Student: What surface does the binder cover on the biofilm development protein YmgB/AriR from Morganellaceae?

The target sequence is: MIQDSGQEKMLKQIEIETAAFNRIIHSILKVLTEEQRERIYHNLETISLTLVRDMKDDSDNKLYNREQTIREHALRLLSHESNE

The starting antibody Fv is: VH: EVKLHQSGAELVNPGASVKISCKAPGYNSSALIIEWVKQRPGHGLEWIGEIKTFIGKTNYNEKFKDKATFTADTSSNTAYMQLSSLTSDDSAVYYCAKLLLVYWGQGTTVTVSS VL: DIELTQSPSSMYASLGERVTITCKASQDIDQYLNWFQQKPGKSPKTLIYHTSNLFDGVPSRFSGSGSGQDYSLIISSLEFEDMGIYYCLQTYTFPYTFGGGTKLELK

The two are predicted to dock like this:
């Protein structure tokens, strides 16, 4: 498909920025105490609660399901202890 | 409404064990962190601990570390609490909850016979 | 462990009254405090999370406030359906702990 060169450039940039962001996040996580890490778990849950509370017109649960998927990825990222 | 569904009431003998289930039949990822709570008749609420089901990490209230054991089956989005060496003090309603104890299951009554 | 002391332990109030329930923590809990209502034979129902955030479906007559060690739940105009037992919970540090409860009865 001829339009793939624009999509390919965008995907490559997202991959680079995501990798850089992940390196910064894992470096921060390595210096946190267990208590600080648990505080971040709590804060992520609070963010999810507020977003779910504020949802309107979500009869098919599309917004809720998207939010829970984002929550899961954030919690898994926070829990990754072995990546340096 | 997304609800946590707990297994039914249990009548058990002293010294036995019981295993309570907690399932989120709605959206699977919403049960990622499950809290467990005890309420004895006419008493307040006690936090037993939590499980991060997606990694199996547990945090127990020291008071319950030799009483309760948490496990999870992520394929069925179900968390479990096993209570061991039951005594009359373990007779209570047990709740599971999620999202910082904002969403609660219906409770599971455990009665230890005398 | 962080101790939460609720006051009063029980109270009578009339319809339309403003009701205030307090929760005092034994140390600073930095607003990591939730409020619940429990009716006989029912599971707890969340009213407020993180000190002042009203949960979905909870009537606007409920509000929460506080900081440090001192927190309050306010019912601006009491209704019959508000009878029950109210609990606070801190989620600042493990183990999470609940207040002893406040029983609210119609006068």
């Amino acid at each position: 498909m001829i339009q793939d060169s624009g999509q390919e450039k965008m995907l490559k940039q997202i991959e680079i920025e995501t990798a850089a962001f992940n390196r910064i996040i894992h470096s921060i996580l390595k210096v946190l105490t267990e208590e600080q890490r648990e505080r971040i778990y709590h804060n992520l849950e609070t963010i999810s609660l507020t977003l779910v509370r504020d949802m309107k017109d979500d009869s098919d649960n599309k917004l809720y399901n998207r939010e829970q998927t984002i929550r899961e990825h954030a919690l898994r990222l926070l829990s990754h202890e072995s990546n340096e | 409404e997304v609800k946590l569904h707990q297994s039914g009431a249990e009548l058990v003998n002293p010294g036995a064990s019981v295993k309570i289930s907690c399932k989120a039949p709605g959206y699977n990822s919403s049960a990622l962190i499950i809290e467990w709570v005890k309420q004895r008749p006419g008493h307040g609420l006690e936090w037993i601990g939590e499980i991060k089901t997606f990694i199996g990490k547990t945090n127990y209230n020291e008071k319950f570390k030799d009483k309760a054991t948490f496990t999870a089956d992520t394929s069925s989005n179900t968390a479990y609490m096993q209570l061991s060496s039951l005594t009359s003090d373990d007779s209570a309603v047990y709740y599971c909850a999620k999202l910082l104890l904002v969403y609660w299951g219906q409770g599971t009554t455990v009665t230890v016979s005398s | 462990d962080i101790e939460l002391t609720q006051s009063p332990s029980s109270m009578y109030a009339s319809l339309g009254e403003r009701v205030t329930i307090t929760c005092k923590a034994s140390q600073d809990i930095d607003q990591y405090l939730n409020w619940f209502q429990q009716k006989p034979g029912k599971s707890p129902k969340t009213l407020i999370y993180h000190t002042s955030n009203l949960f979905d479906g909870v009537p606007s007559r409920f509000s929460g406030s506080g900081s440090g060690q001192d927190y309050s739940l306010i019912i601006s105009s009491l209704e019959f359906e508000d009878m029950g037992i109210y609990y606070c919970l801190q989620t600042y540090t493990f183990p999470y702990t609940f207040g002893g409860g406040t029983k609210l009865e119609l006068k």

Tutor: It covers a helical face where glutamates and arginines surround tyrosine, histidine and leucine side chains. Numbering runs sequentially along each chain, without an antibody scheme. All structures and outcomes here are computed, so real binding may differ.

Student: What happens to binding with heavy p.Phe54Trp?

Tutor: It is predicted to improve. In CDR-H2, phenylalanine rests against target Leu75 and Arg76. Tryptophan keeps both, reaches Tyr41 and Ser79, and hydrogen-bonds to Ser79. Its larger ring and NH donor probably suit this partly polar patch, although heavy Leu32 loses its packing. This becomes the baseline.

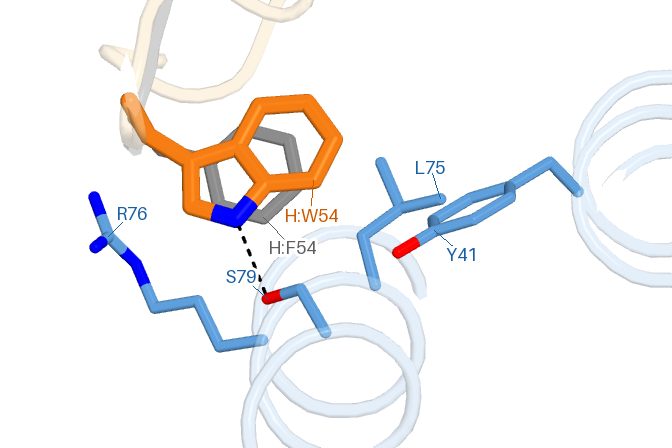
Heavy p.Phe54Trp, with the old side chain gray, the new orange, and target Tyr41, Leu75, Arg76 and Ser79 blue. Dashes in these pictures mark polar contacts in a single prediction; the text goes by what most predictions agree on, which may be fewer bonds.

Student: Do heavy p.Ser30Asp, light p.Tyr49Met and light p.Tyr96Ala improve complementarity?

Tutor: No, predicted binding worsens greatly. Heavy Asp30 forms a salt bridge with target Arg76 but sits near the like-charged Glu72. Light Met49, in the framework, keeps target Leu49 but loses tyrosine's Thr46 packing and Thr50 hydrogen bond. Light Ala96 gives up target His42. Any of these could contribute.

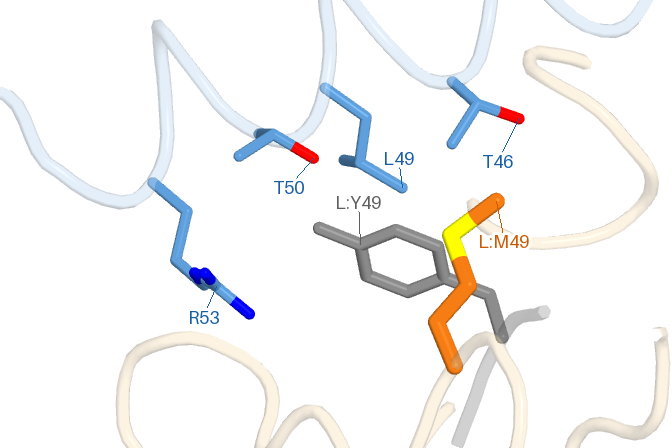
Light p.Tyr49Met with target Thr46, Leu49, Thr50 and Arg53.

Student: Could light p.Leu54Phe with light p.Asp56Thr give the target a stronger partner?

Tutor: No, an equivalent one is expected, so the baseline stays. These CDR-L2 positions lose a backbone hydrogen bond and packing with target Arg53, suggesting those contacts matter little.

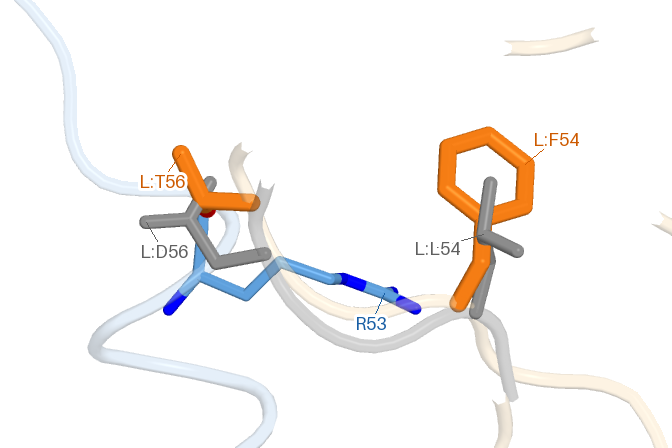
Light p.Leu54Phe and p.Asp56Thr with target Arg53.

Student: Are heavy p.Ala31Ser and heavy p.Trp54Phe together favourable or unfavourable?

Tutor: Unfavourable, by prediction. Heavy Ser31 loses alanine's backbone hydrogen bond to target Arg71 and its packing on Glu72. Phenylalanine surrenders target Tyr41 and Ser79. That fits tryptophan's earlier advantage, though serine may share the blame.

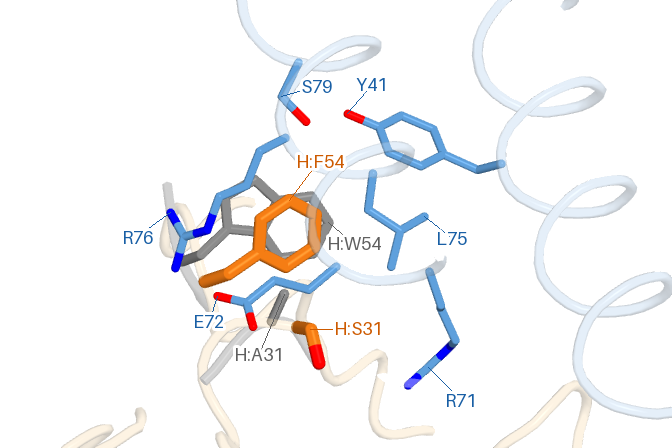
Heavy p.Trp54Phe and p.Ala31Ser with target Tyr41, Arg71, Glu72, Leu75, Arg76 and Ser79.

Student: Is the variant with heavy p.Ile55Asp and heavy p.Leu100Phe stronger or weaker than the baseline?

Tutor: Much weaker, in the model. Heavy Asp55 scarcely reaches target Ser79, where isoleucine packs. In CDR-H3, Phe100 keeps target His42 and Glu45 but trades Thr46 for Tyr41. Heavy Lys57 also loses its salt bridges to target Glu34 and Glu38, perhaps disturbed by the nearby new negative charge.

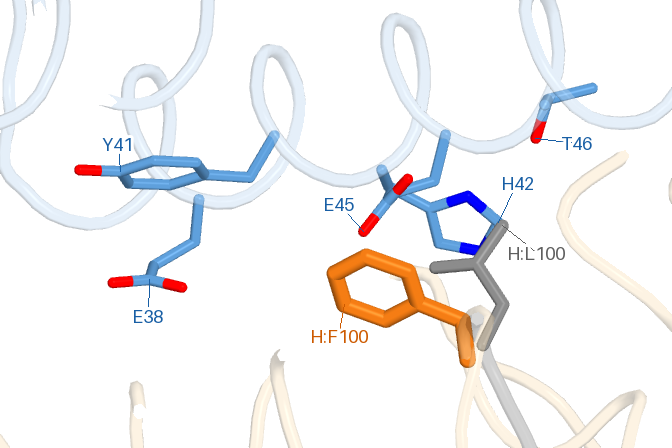
Heavy p.Leu100Phe with target Glu38, Tyr41, His42, Glu45 and Thr46.

Student: What does light p.Phe94Leu do to binding?

Tutor: Predicted binding stays level, and phenylalanine remains. Its ring in CDR-L3 lies against target Glu38, whereas leucine only grazes Glu35 and Glu38. That ring contact seems dispensable.

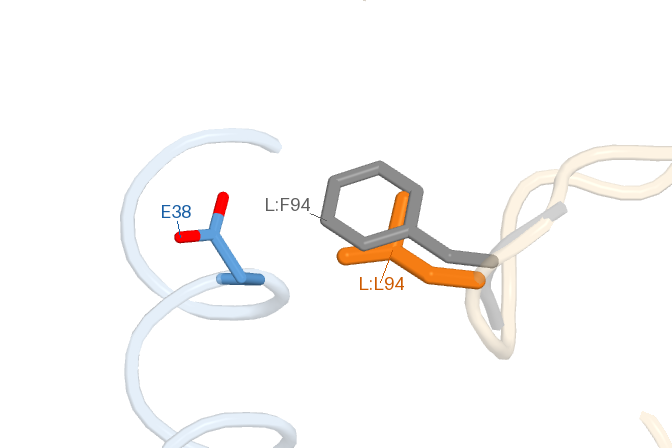
Light p.Phe94Leu with target Glu38.

Student: Does heavy p.Ser30Thr improve the fit?

Tutor: No, modelled binding is about unchanged. Threonine keeps a hydroxyl in CDR-H1 and, like serine, hydrogen-bonds to target Glu72 and Arg76. Heavy Asn28 gains a bond to target Tyr64 without evident benefit, and serine stays.

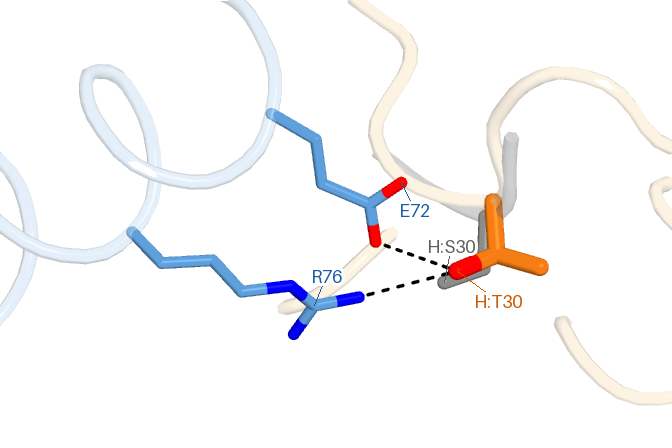
Heavy p.Ser30Thr with target Glu72 and Arg76.

Student: Would heavy p.Ser30Ala make a stronger partner?

Tutor: No, a comparable one is predicted, leaving the baseline in place. Alanine loses both hydrogen bonds, so they probably add little. Exposed polar groups can often bond with water just as well.

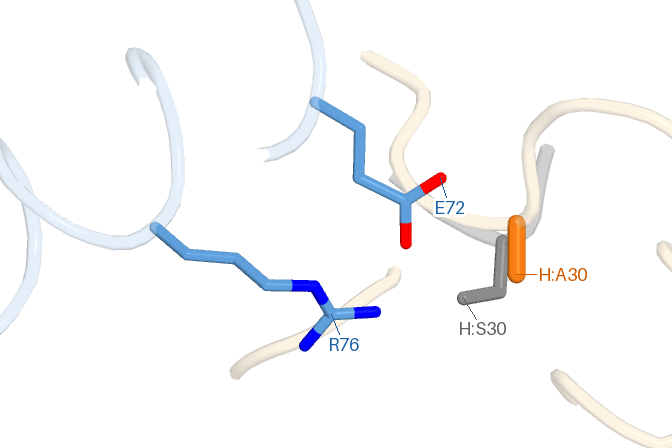
Heavy p.Ser30Ala with target Glu72 and Arg76.

Student: Do heavy p.Ile55Leu and light p.Phe94Gln favour binding?

Tutor: They are predicted to be strongly unfavourable. Heavy Leu55 still packs against target Ser79, while light Gln94 loosens the Glu38 contact, as the tolerated leucine does. The contacts do not explain so large a drop.

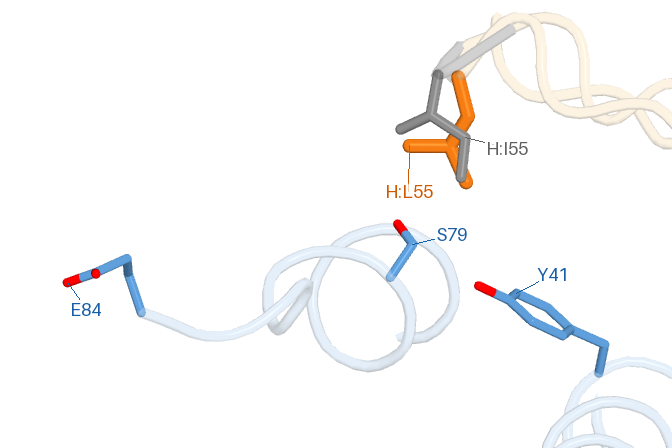
Heavy p.Ile55Leu with target Tyr41, Ser79 and Glu84.

Student: Is the variant with heavy p.Asn28Ile and heavy p.Ile33Met stronger or weaker?

Tutor: Stronger, as computed. Neither residue at heavy position 28 makes a steady contact here. Heavy Ile33 touches only target Tyr41, while the longer, flexible methionine also reaches Glu45 and Leu75. Heavy Lys98 gains a salt bridge to target Glu45, though it sits near Arg71. Fuller packing is a plausible cause, but neither replacement is isolated. Both enter the baseline.

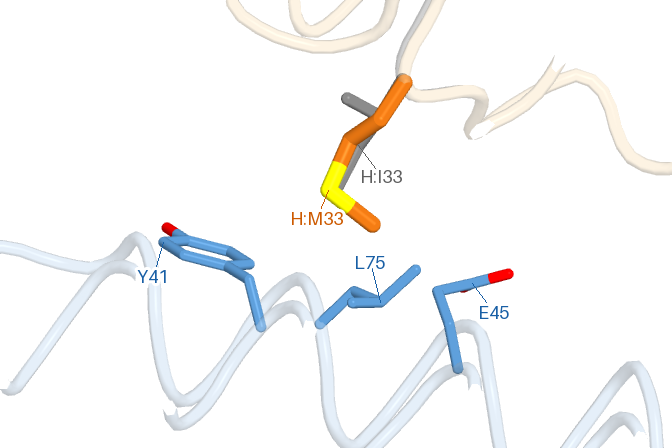
Heavy p.Ile33Met with target Tyr41, Glu45 and Leu75.

Student: What happens with light p.Tyr49Met and light p.Phe94Asn?

Tutor: Predicted binding deteriorates sharply. In the baseline, light Tyr49 packs on target Thr46 and Leu49 and bonds to Thr50, while light Phe94 meets Glu38. The variant has no reliable modelled arrangement, so its contacts cannot be read. Both variants carrying light Met49 fare badly, but neither isolates it.

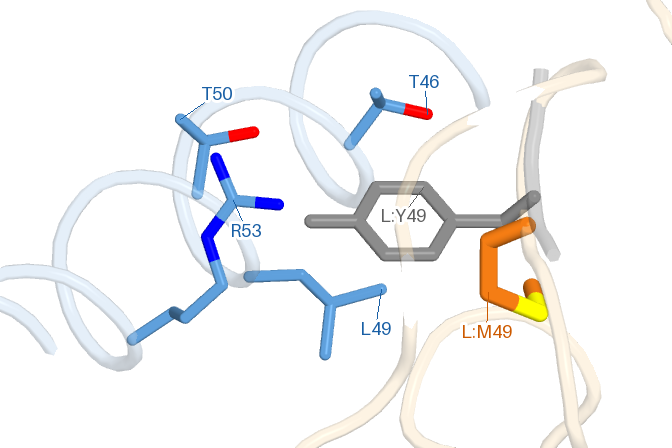
Light p.Tyr49Met with target Thr46, Leu49, Thr50 and Arg53.

Student: Do light p.His50Tyr and light p.Leu54Asp improve complementarity?

Tutor: No, predicted binding is about the same, so neither is kept. Light Tyr50 largely loses histidine's contact with target Thr46. Light Asp54 retains the bond to target Arg53, which uses the binder's backbone and so needs no particular side chain.

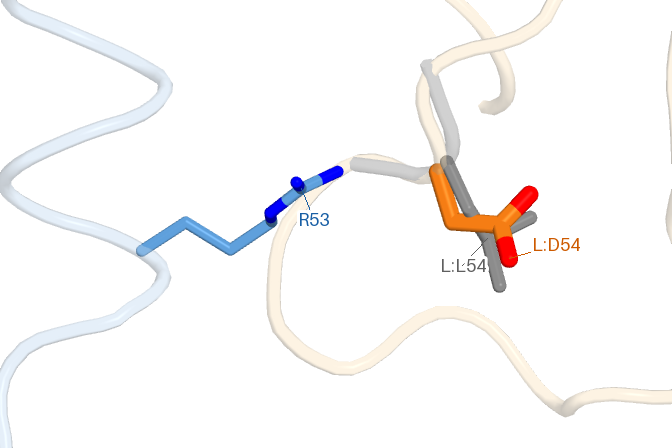
Light p.Leu54Asp with target Arg53.

Student: Could heavy p.Leu32Lys, p.Leu100Asp and p.Val102Thr make a stronger partner?

Tutor: No, a far weaker one is expected. Heavy Lys32, like leucine, only skims the target, and Thr102 keeps valine's contact with target Leu49. Heavy Asp100 hydrogen-bonds to target His42 but loses leucine's packing on Glu45, Thr46 and Leu49. Heavy Lys98 loses its salt bridge too. A carboxylate near Glu45, replacing a nonpolar group, is a plausible but unproven culprit.

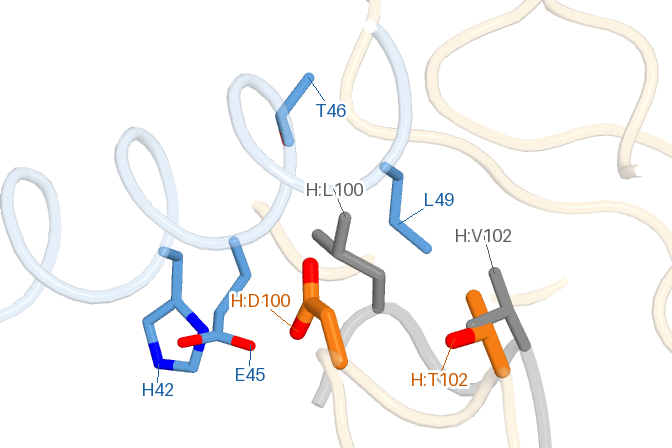
Heavy p.Leu100Asp and p.Val102Thr with target His42, Glu45, Thr46 and Leu49.

Student: Are heavy p.Leu32Trp, heavy p.Leu99Gln and light p.Tyr32Ser favourable or unfavourable?

Tutor: Favourable, according to the prediction. Heavy Trp32 packs against target Arg71, which leucine hardly reaches, and aromatic rings pair well with arginine. Heavy Gln99 keeps leucine's packing on target Glu45, adds a hydrogen bond to it, and reaches Leu49.

Light Ser32 gives up tyrosine's packing on target Arg39 and His42 and its bond to Asn43, but hydrogen-bonds to Arg39. Light Asp30 gains a salt bridge to that arginine, while heavy Lys98 loses its bridge to Glu45. The credit cannot be divided, and all three join the baseline.

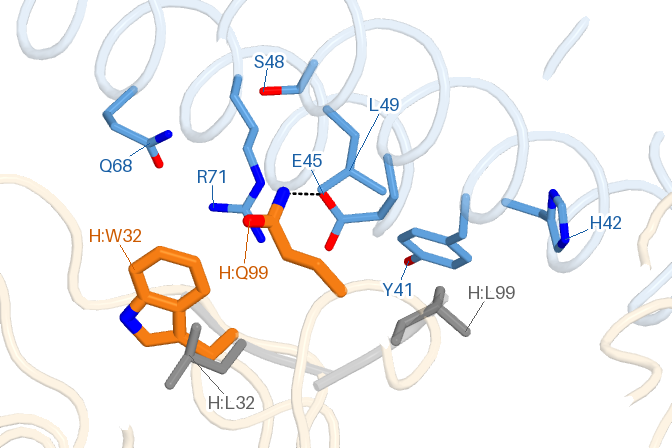
Heavy p.Leu99Gln and p.Leu32Trp with target Tyr41, His42, Glu45, Ser48, Leu49, Gln68 and Arg71.

Student: Is the heavy p.Ser29Glu variant stronger or weaker?

Tutor: Neither, it is predicted to be about on par, and serine stays. Serine's hydrogen bond to target Glu72 gives way to a backbone bond to Arg76. Heavy Ala31 gains a backbone bond to Glu72, while heavy Ile28 loses contact with target Gln68. These exchanges seem to balance.

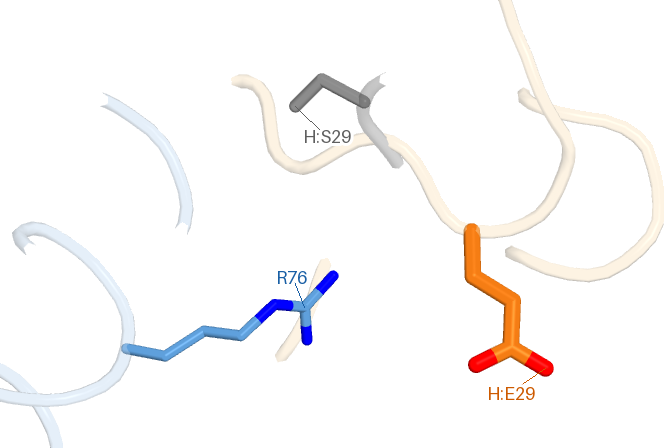
Heavy p.Ser29Glu with target Arg76, the old binder laid onto the new pose.

Student: Which design is best overall?

Tutor: The one carrying heavy p.Asn28Ile, p.Leu32Trp, p.Ile33Met, p.Phe54Trp and p.Leu99Gln, plus light p.Tyr32Ser. It is predicted to bind far better than the start, with a confidently modelled interface.

Its sequence is: VH: EVKLHQSGAELVNPGASVKISCKAPGYISSAWMIEWVKQRPGHGLEWIGEIKTWIGKTNYNEKFKDKATFTADTSSNTAYMQLSSLTSDDSAVYYCAKQLLVYWGQGTTVTVSS VL: DIELTQSPSSMYASLGERVTITCKASQDIDQSLNWFQQKPGKSPKTLIYHTSNLFDGVPSRFSGSGSGQDYSLIISSLEFEDMGIYYCLQTYTFPYTFGGGTKLELK

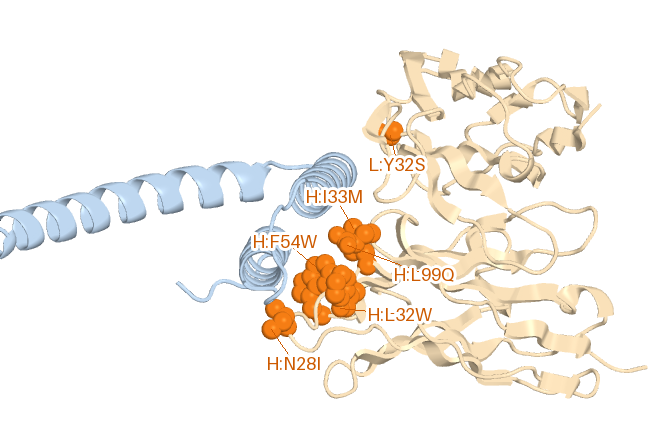
The final complex, with the target pale blue, the binder pale orange, and side chains that differ from the start as orange spheres.

Student: So what does this target want from a binder?

Tutor: The predictions most clearly favor tryptophan at heavy 54, spanning target Tyr41, Leu75, Arg76 and Ser79. With support only from combined replacements, they also favor heavy Met33 against Tyr41 and Glu45, heavy Trp32 against Arg71, a neutral hydrogen-bond donor at heavy 99 for Glu45, and a small polar residue at light 32 beside Arg39.

They favor keeping heavy Ile55 and Leu100 for nonpolar packing, light Tyr49 for target Leu49 and Thr50, and heavy Lys52 and Lys57 facing the acidic patch around Glu38. Heavy 29 and 30 and light 54 tolerate some variety. Aspartate at heavy 30, 55 or 100, methionine at light 49, alanine at light 96 and amides at light 94 are best avoided, though each appears only alongside other replacements.